Q: The target is CcbP, a calcium binding protein from Anabaena.

Target sequence: MTRPDKDEEREERIHMEIIVDAYGPEEQATSWYTYLSDTLQFPFSARCAVRHTTSPLEPGEVVKVVAMAPDEVCEHDMLVSIQWNRRQFAVPLIQLEGLQVDEEARQAIEDWQYWVNRGYAL

Starting nanobody, numbered sequentially along its chain: EVQLVESGGGLVQPGGSLTLSCAASGFTFSSYSMAWYRQAPGKKRELVAYINISGFPIYMKSVKGRFTISRDNAKNSVYLQMNSLRAEDTAVYYCAARLLYGPYPYWGQGTLVTVSS

Predicted starting complex, target first:
Amino acid sequence: MTRPDKDEEREERIHMEIIVDAYGPEEQATSWYTYLSDTLQFPFSARCAVRHTTSPLEPGEVVKVVAMAPDEVCEHDMLVSIQWNRRQFAVPLIQLEGLQVDEEARQAIEDWQYWVNRGYAL
Amino acid sequence: EVQLVESGGGLVQPGGSLTLSCAASGFTFSSYSMAWYRQAPGKKRELVAYINISGFPIYMKSVKGRFTISRDNAKNSVYLQMNSLRAEDTAVYYCAARLLYGPYPYWGQGTLVTVSS
């Protein structure tokens, strides 16, 4: 297992700020969606950091993230809509690193990466 | 003093409709996300619908397609239109407010909705 070490400060923030008042996977997914939707400032530039089987992006590619994907498709994962050559499609947020995003957006992206990389489920 | 006051609850037959209202005061309403929660007897409180400061709504699956959340910043109010009501919708409905994320610091006292023949 290559799970990151437990980060107690991030654990407390996630539980006290993000998924507080969320009981069960559906409410937790809504809490993550609203936190990311309200904290990320769209549009922003991002770089693909890792390959993901459901995404055509290759590591190193830079894309413009224009929105969260519709909440209906974010029940188990947080997807974002990217604009690429006049097309929009959804990719997992987990594979992206924000470029020149503000501190709150960087923290939100890192919080989601931590959640996924710890193996926590939605 | 922050107040959230729900109204519009009552007794309604299955398949019926009801509109809940929540009037807010004591804070800058347009800066707050709003939500409706409900609690049935013996159950945990659960989210029903959420609406952010830009008016973007999110619904739990149990109510999607039947309920509509909306807000009117000019009237400092949030609404829940409930259609095609079912017995399992019977609960006390609470209005809640928070900034962008974090715990909901403000809750109303609740309004009872009973769906019964």
């Amino acid at each position: 297992m290559t799970r990151p070490d437990k980060d107690e400060e991030r654990e407390e923030r996630i539980h006290m700020e993000i998924i507080v008042d969320a009981y069960g996977p559906e409410e937790q997914a809504t809490s993550w969606y609203t936190y990311l939707s309200d904290t990320l400032q769209f549009p922003f530039s991002a770089r693909c950091a890792v390959r993901h089987t459901t995404s055509p992006l290759e590591p190193g590619e830079v894309v413009k993230v224009v929105a969260m994907a519709p909440d209906e498709v974010c029940e188990h994962d947080m997807l974002v809509s990217i604009q690429w050559n006049r097309r929009q499609f959804a990719v997992p947020l987990i594979q992206l690193e924000g470029l020149q995003v503000d501190e709150e957006a960087r923290q939100a992206i890192e919080d989601w990466q931590y959640w996924v990389n710890r193996g926590y489920a939605l | 003093e922050v107040q959230l006051v729900e109204s519009g609850g009552g007794l309604v037959q299955p398949g019926g409709s009801l509109t809940l209202s929540c009037a807010a005061s004591g804070f800058t309403f347009s800066s707050y996300s709003m939500a409706w929660y409900r609690q049935a007897p013996g159950k945990k409180r659960e989210l029903v619908a959420y609406i952010n400061i830009s008016g973007f709504p999110i619904y739990m699956k149990s109510v999607k397609g039947r309920f509509t959340i909306s807000r009117d910043n000019a009237k400092n109010s949030v609404y829940l239109q409930m259609n095609s009501l079912r017995a399992e919708d019977t609960a006390v409905y609470y209005c809640a407010a928070r900034l962008l994320y974090g715990p909901y610091p403000y809750w109303g006292q609740g309004t009872l909705v009973t769906v019964s023949s």

A: All structures and effects on binding here are a prediction model's estimates, presumably reasonable but not measured.

Q: What happens with S to G at position 33 of the binder, together with P to R at position 103?

A: This mutant is a poorer predicted binder. In the starting design, S33 in CDR1 grazes the target's D38, and P103 in CDR3 rests against the target's V20. The mutant cannot be placed reliably on the target, and the effects of the two edits cannot be separated.

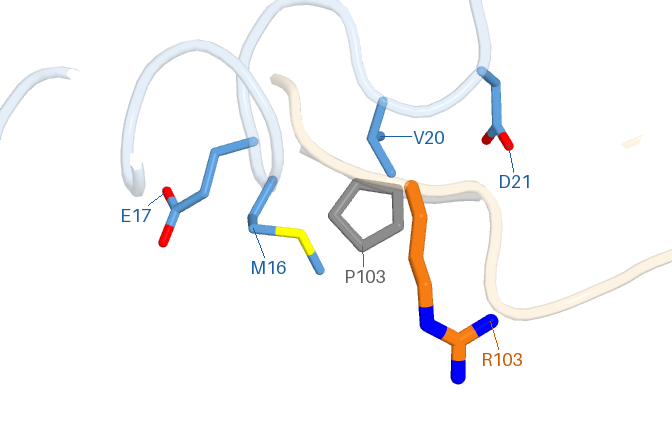
P to R at position 103 near target M16, E17, V20 and D21, with the old side chain gray, the new one orange and target residues blue. Here and below, any dashes link polar atoms that lie close in one sampled model; the description keeps to bonds found in a majority of the models.

Q: What about I to F at position 58 with Y to G at position 101?

A: The pair is predicted to destabilize the complex severely. I58 in CDR2 lies against the target's Y33, while Y101 in CDR3 leans on target E17 and Y35. No dependable pose emerges for the mutant. Glycine removes a whole aromatic ring and phenylalanine adds bulk, so either could be responsible.

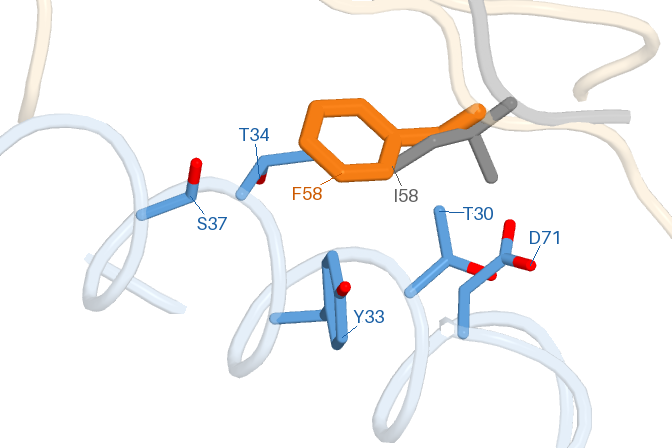
I to F at position 58, with target T30, Y33, T34, S37 and D71.

Q: And Y to M at position 50?

A: That gives a far poorer predicted binder. Y50 in CDR2 covers T34 and hydrogen bonds to D38, about one turn apart on a target helix. With methionine, the binding position is uncertain. Its flexible side chain offers neither a flat ring nor a hydroxyl, which probably accounts for the loss.

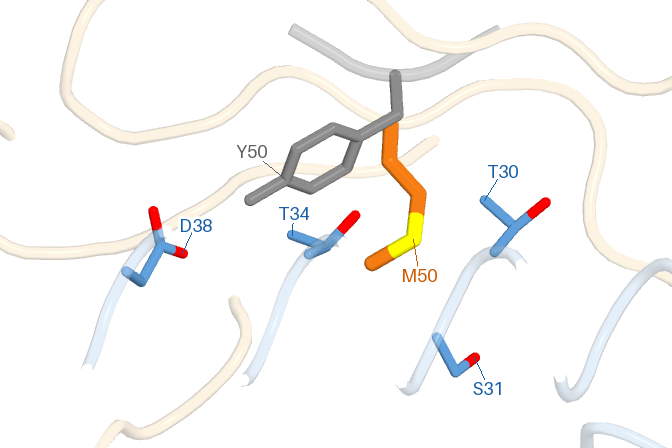
Y to M at position 50, with target T30, S31, T34 and D38.

Q: How does R to T at position 98 fare?

A: It is predicted to be very harmful. R98 reaches from CDR3 to hydrogen bond with the target's T34, and the mutant has no trustworthy pose. Threonine can form hydrogen bonds too, but is probably too short to span that gap.

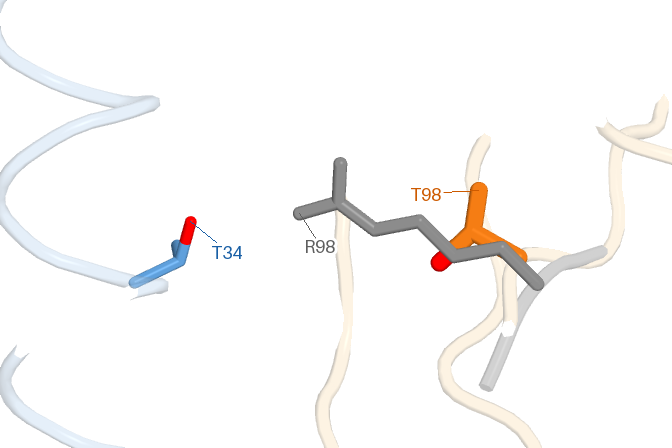
R to T at position 98, overlaid on the earlier pose beside target T34.

Q: What about G to K at position 102 plus P to R at position 103?

A: Predicted binding is much poorer. The backbone of G102 in CDR3 hydrogen bonds to the backbone of target E17, next to P103's contact with target V20. The mutant's contacts are unresolved. Glycine permits unusual backbone angles and proline restricts them, so replacing both may reshape the loop.

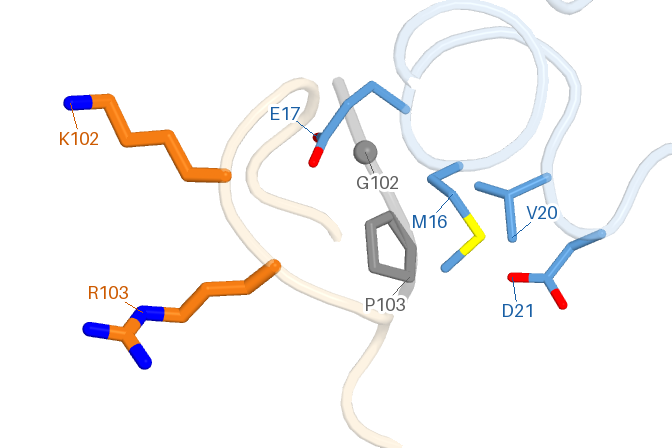
G to K at position 102 and P to R at position 103, overlaid on the earlier pose near target E17 and V20.

Q: What does Y to G at position 50 do?

A: It is predicted to destabilize the complex greatly. Glycine leaves no side chain to meet target T34 or D38, and the nanobody finds no convincing placement. Together with the methionine result, this suggests that the site depends on tyrosine's shape and chemistry.

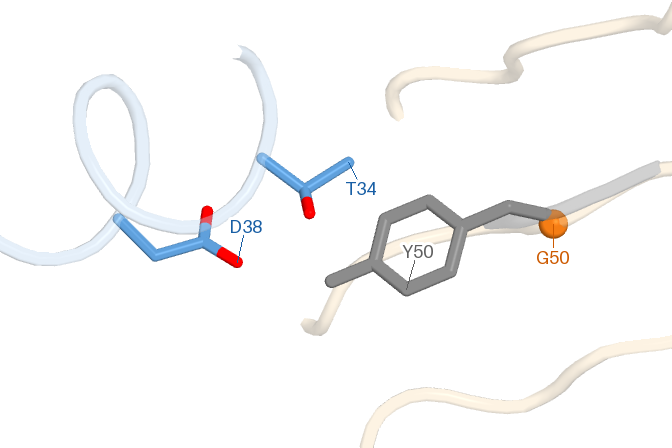
Y to G at position 50, overlaid on the earlier pose beside target T34 and D38.

Q: And I to F at position 58 by itself?

A: This is a far poorer predicted binder. Isoleucine's contact with target Y33 gives way to an uncertain pose, so this edit does damage even with Y101 intact. Both side chains are hydrophobic, which points to size or shape as the likely problem. The starting sequence remains the working design.

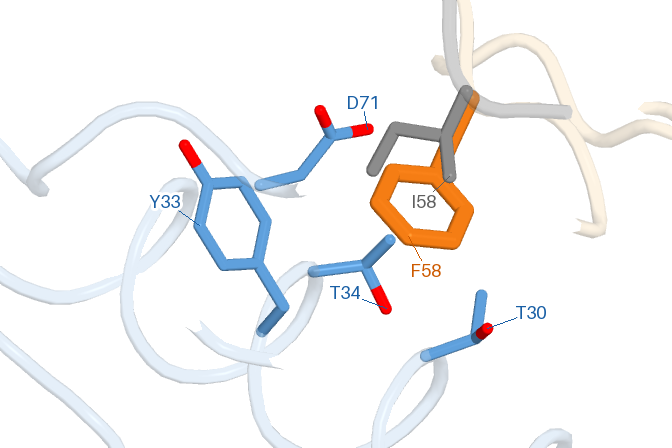
I to F at position 58, with target T30, Y33, T34 and D71.

Q: What comes of S to R at position 54?

A: The edit is predicted to stabilize the complex, and this mutant becomes the working design. Serine at this CDR2 position has no consistent target contact, whereas arginine forms a salt bridge with target D38. Its length and positive charge plausibly let it engage an acid that the binder's Y50 and N52 already hydrogen bond to.

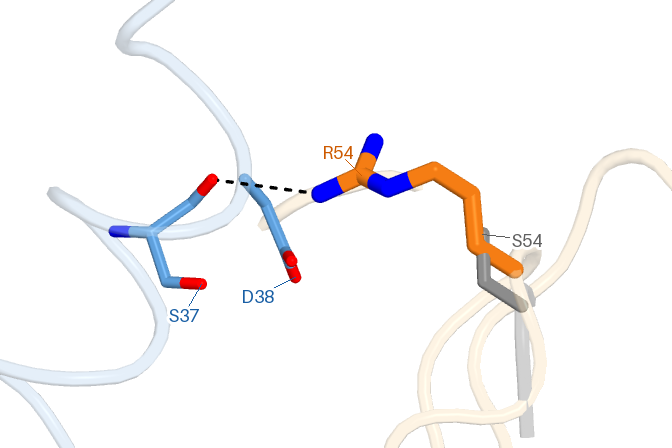
S to R at position 54, with target S37 and D38.

Q: From there, what about R to P at position 98 with Y to I at position 104?

A: Together they are predicted to be very harmful. Beforehand, R98 bonds to target T34 and Y104 in CDR3 just brushes target D21; afterward, the pose is unclear. Proline cannot supply arginine's hydrogen bond and may distort CDR3, though losing the tyrosine could also matter.

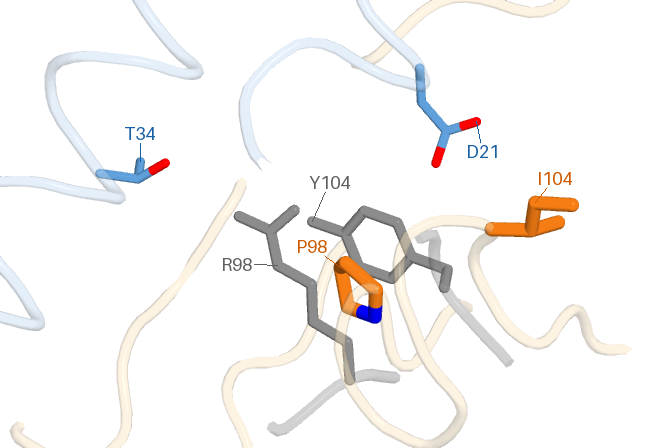
R to P at position 98 and Y to I at position 104, overlaid on the earlier pose near target D21 and T34.

Q: How about I to F at position 58 with L to R at position 100?

A: The mutant is a poorer predicted binder than the working design. F58 still meets target Y33. In CDR3, R100 keeps leucine's contact with target D38 and adds a salt bridge to target E104, while the binder's Y104 settles against target D21. However, R98 loses its hydrogen bond to target T34. Phenylalanine is the likelier culprit, given its earlier result alone.

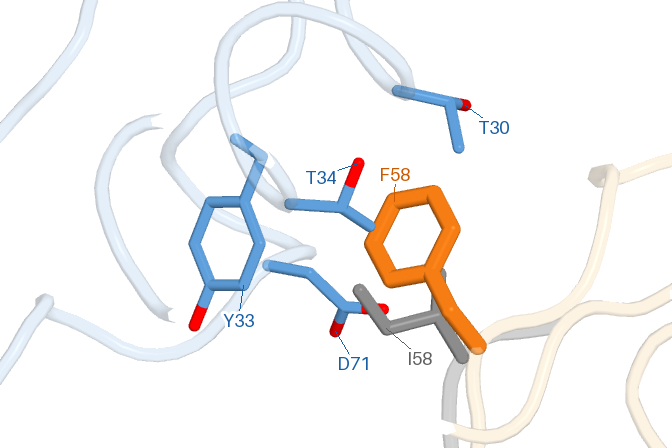
I to F at position 58, shown with target T30, Y33, T34 and D71.

Q: And R to K at position 98 with Y to D at position 104?

A: A large destabilization is predicted. The old contacts, R98 with target T34 and Y104 faintly with target D21, cannot be followed because the mutant has no reliable pose. Lysine keeps the charge but lacks arginine's broad hydrogen bonding tip, and aspartate may be repelled by D21. Either could contribute.

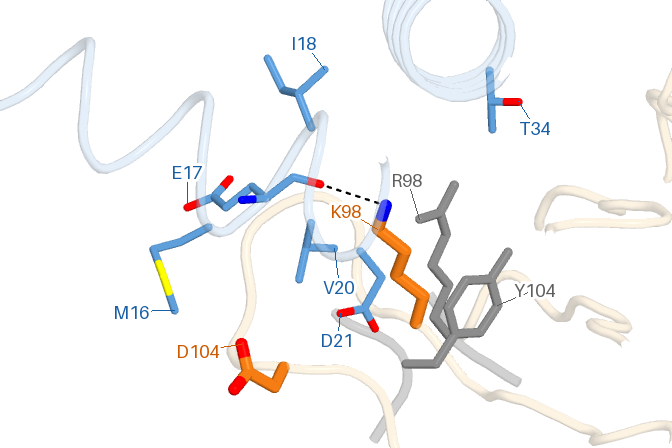
R to K at position 98 and Y to D at position 104, with target residues including E17, D21 and T34.

Q: What about Y to R at position 50 and F to S at position 56?

A: That makes a much poorer predicted binder. R50 trades tyrosine's partners, target T34 and D38, for contact with T30 and a hydrogen bond to S31. In the same loop, S56 loses phenylalanine's light touch on target Y33. R98's bond to target T34 also disappears, so the new contacts seem a poor exchange for those around T34.

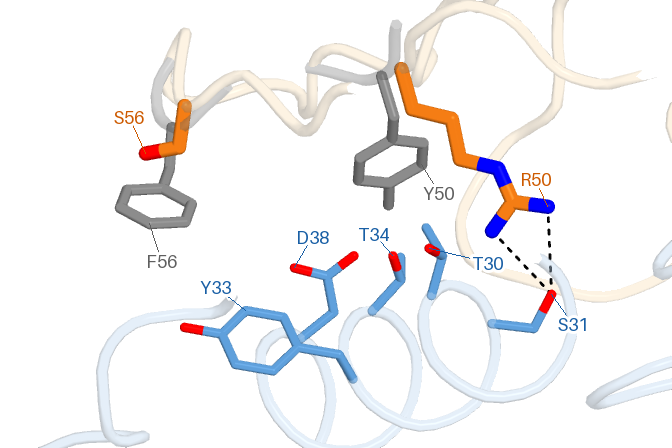
Y to R at position 50 and F to S at position 56, with target T30, S31, Y33, T34 and D38.

Q: What happens with L to R at position 100 and P to R at position 103?

A: This is a better predicted binder, and both edits join R54 in the working design. R100 stays against target D38 and gains a salt bridge to target E104, while R103 lies on target V20 as proline did. Arginine's long carbon stem can preserve packing while its charge suits an acidic surface. Neither edit is tested alone, but their success together suggests that their earlier partners, or the earlier background, caused the trouble.

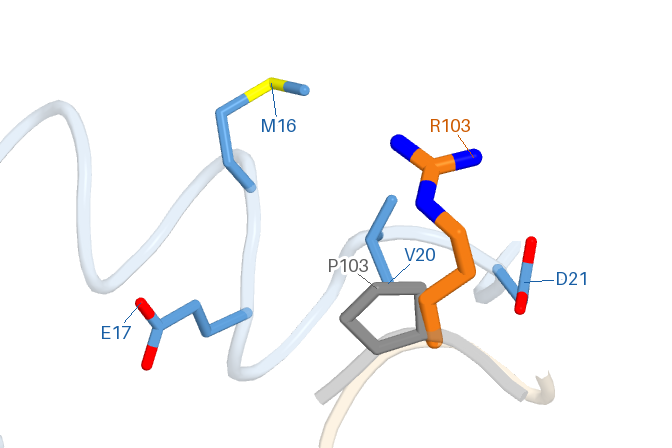
P to R at position 103, with target M16, E17, V20 and D21.

Q: How do Y to H at position 50 and N to Y at position 52 fare?

A: They are predicted to be very harmful. Both original CDR2 residues hydrogen bond to target D38, and Y50 also covers target T34. The mutant's placement is uncertain. Histidine may fall short of D38, and tyrosine may crowd the space that asparagine fills.

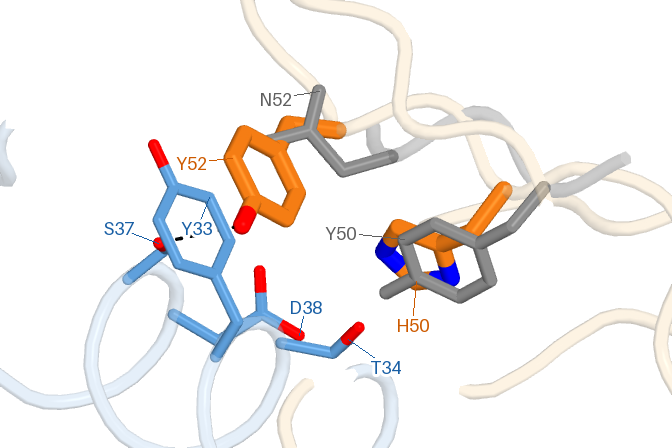
Y to H at position 50 and N to Y at position 52, with target Y33, T34, S37 and D38.

Q: And R to H at position 54 with R to K at position 100?

A: These are predicted to be harmless but no real help, so the working design stays as it is. H54 loses the salt bridge to target D38, and K100 still touches D38 but no longer pairs with target E104. Those particular bridges therefore appear dispensable, despite accompanying earlier gains.

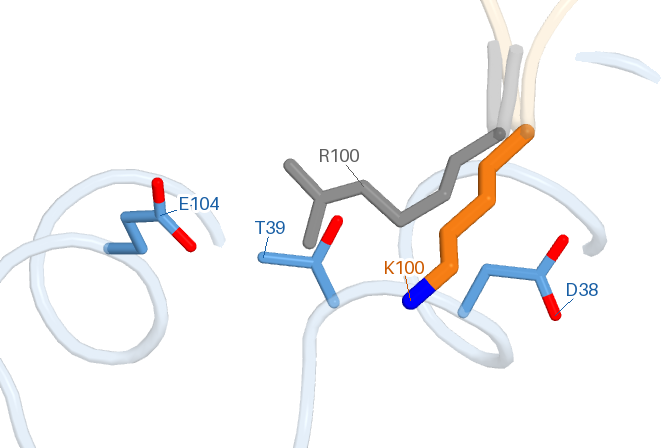
R to K at position 100, with target D38, T39 and E104.

Q: What about R to K at position 54 with F to E at position 56?

A: The pair is predicted to be helpful, and both edits enter the working design. Neither new residue holds a lasting target contact, so R54's bridge to target D38 and F56's glancing contacts with target Y33 and D71 are gone. Also lost are Y50's hydrogen bond to target D38, K64's salt bridge to target D71 and G102's backbone bond to target E17. These contact changes do not explain the improvement.

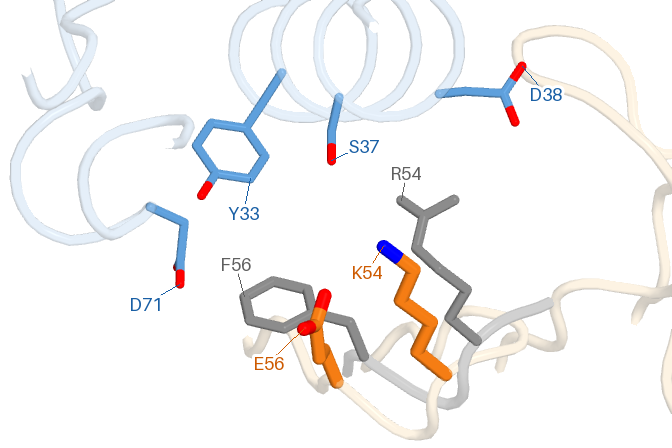
R to K at position 54 and F to E at position 56, with target Y33, S37, D38 and D71.

Q: What follows from I to T at position 58 and R to F at position 103?

A: The complex is predicted to be far less stable. In the working design, I58 nestles among target T30, Y33 and D71, while R103 only skims target E17, V20 and D21. No clear pose is available for the mutant. Threonine offers less hydrophobic surface, and phenylalanine removes a positive charge near acids; both are plausible costs.

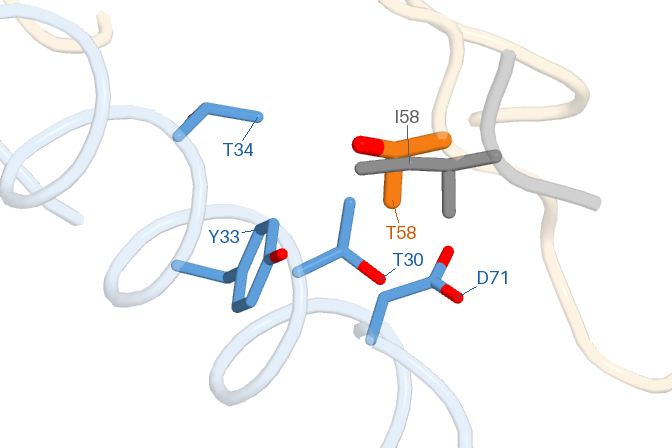
I to T at position 58, with target T30, Y33, T34 and D71.

Q: And R to W at position 98 with Y to K at position 101?

A: This mutant is a far poorer predicted binder. W98 loses the hydrogen bond to target T34 and finds no regular partner. K101 touches target D38 and bonds to its backbone, but gives up tyrosine's contact with target Y35. Y50 regains its bond to D38 and R103 bridges to target E17, apparently without compensating. The binder's E46 also nears the like-charged target E27, and L47, I58 and K61 lose packing against target E27, T30 and E75, respectively.

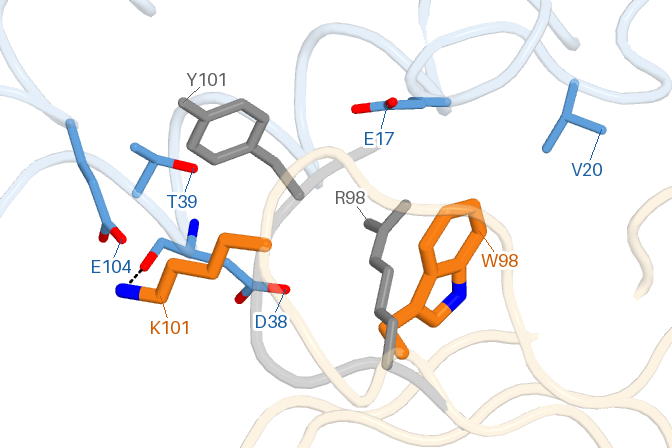
R to W at position 98 and Y to K at position 101, with the old binder overlaid on the new pose near target E17, V20, D38, T39 and E104.

Q: Which design comes out best overall?

A: The working design with S to K at position 54, F to E at position 56, L to R at position 100 and P to R at position 103. It is a far better predicted binder than the start, with a confidently modelled interface.

Its sequence: EVQLVESGGGLVQPGGSLTLSCAASGFTFSSYSMAWYRQAPGKKRELVAYINIKGEPIYMKSVKGRFTISRDNAKNSVYLQMNSLRAEDTAVYYCAARLRYGRYPYWGQGTLVTVSS

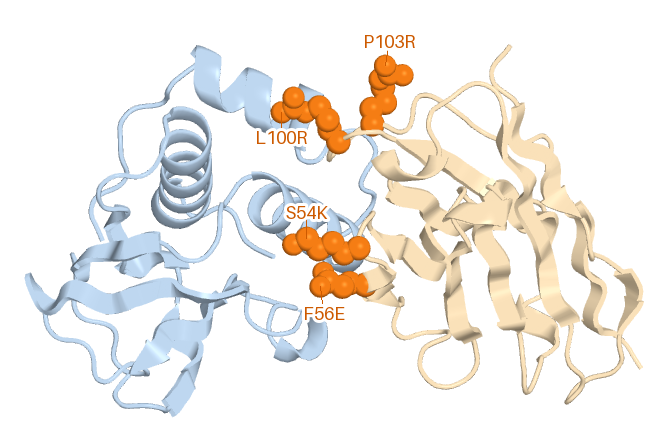
The whole final complex, with the target pale blue, the binder pale orange and side chains that differ from the start as orange spheres.

Q: What does this target want from a binder?

A: The predictions favor a close fit along the target's helix from T30 to D38. That means tyrosine at binder position 50 against T34, arginine at 98 hydrogen bonding to T34, and isoleucine at 58 against T30, Y33 and nearby D71. Tyrosine at 101, against Y35 and D38, also seems important, though it is only changed alongside other edits.

The framework supplies further modelled contacts that no edit tests. Hydrophobic L47 and M60 cover the target's patch of E26, E27 and T30, while K61 and K64 pair with target E75 and E72.

Around this core, the predictions favor basic residues at 54, 100 and 103, without requiring particular salt bridges, and accept glutamate at 56 alongside K54. They argue against replacing Y50 or R98, putting phenylalanine at 58, or giving up the central contacts to gain new polar ones.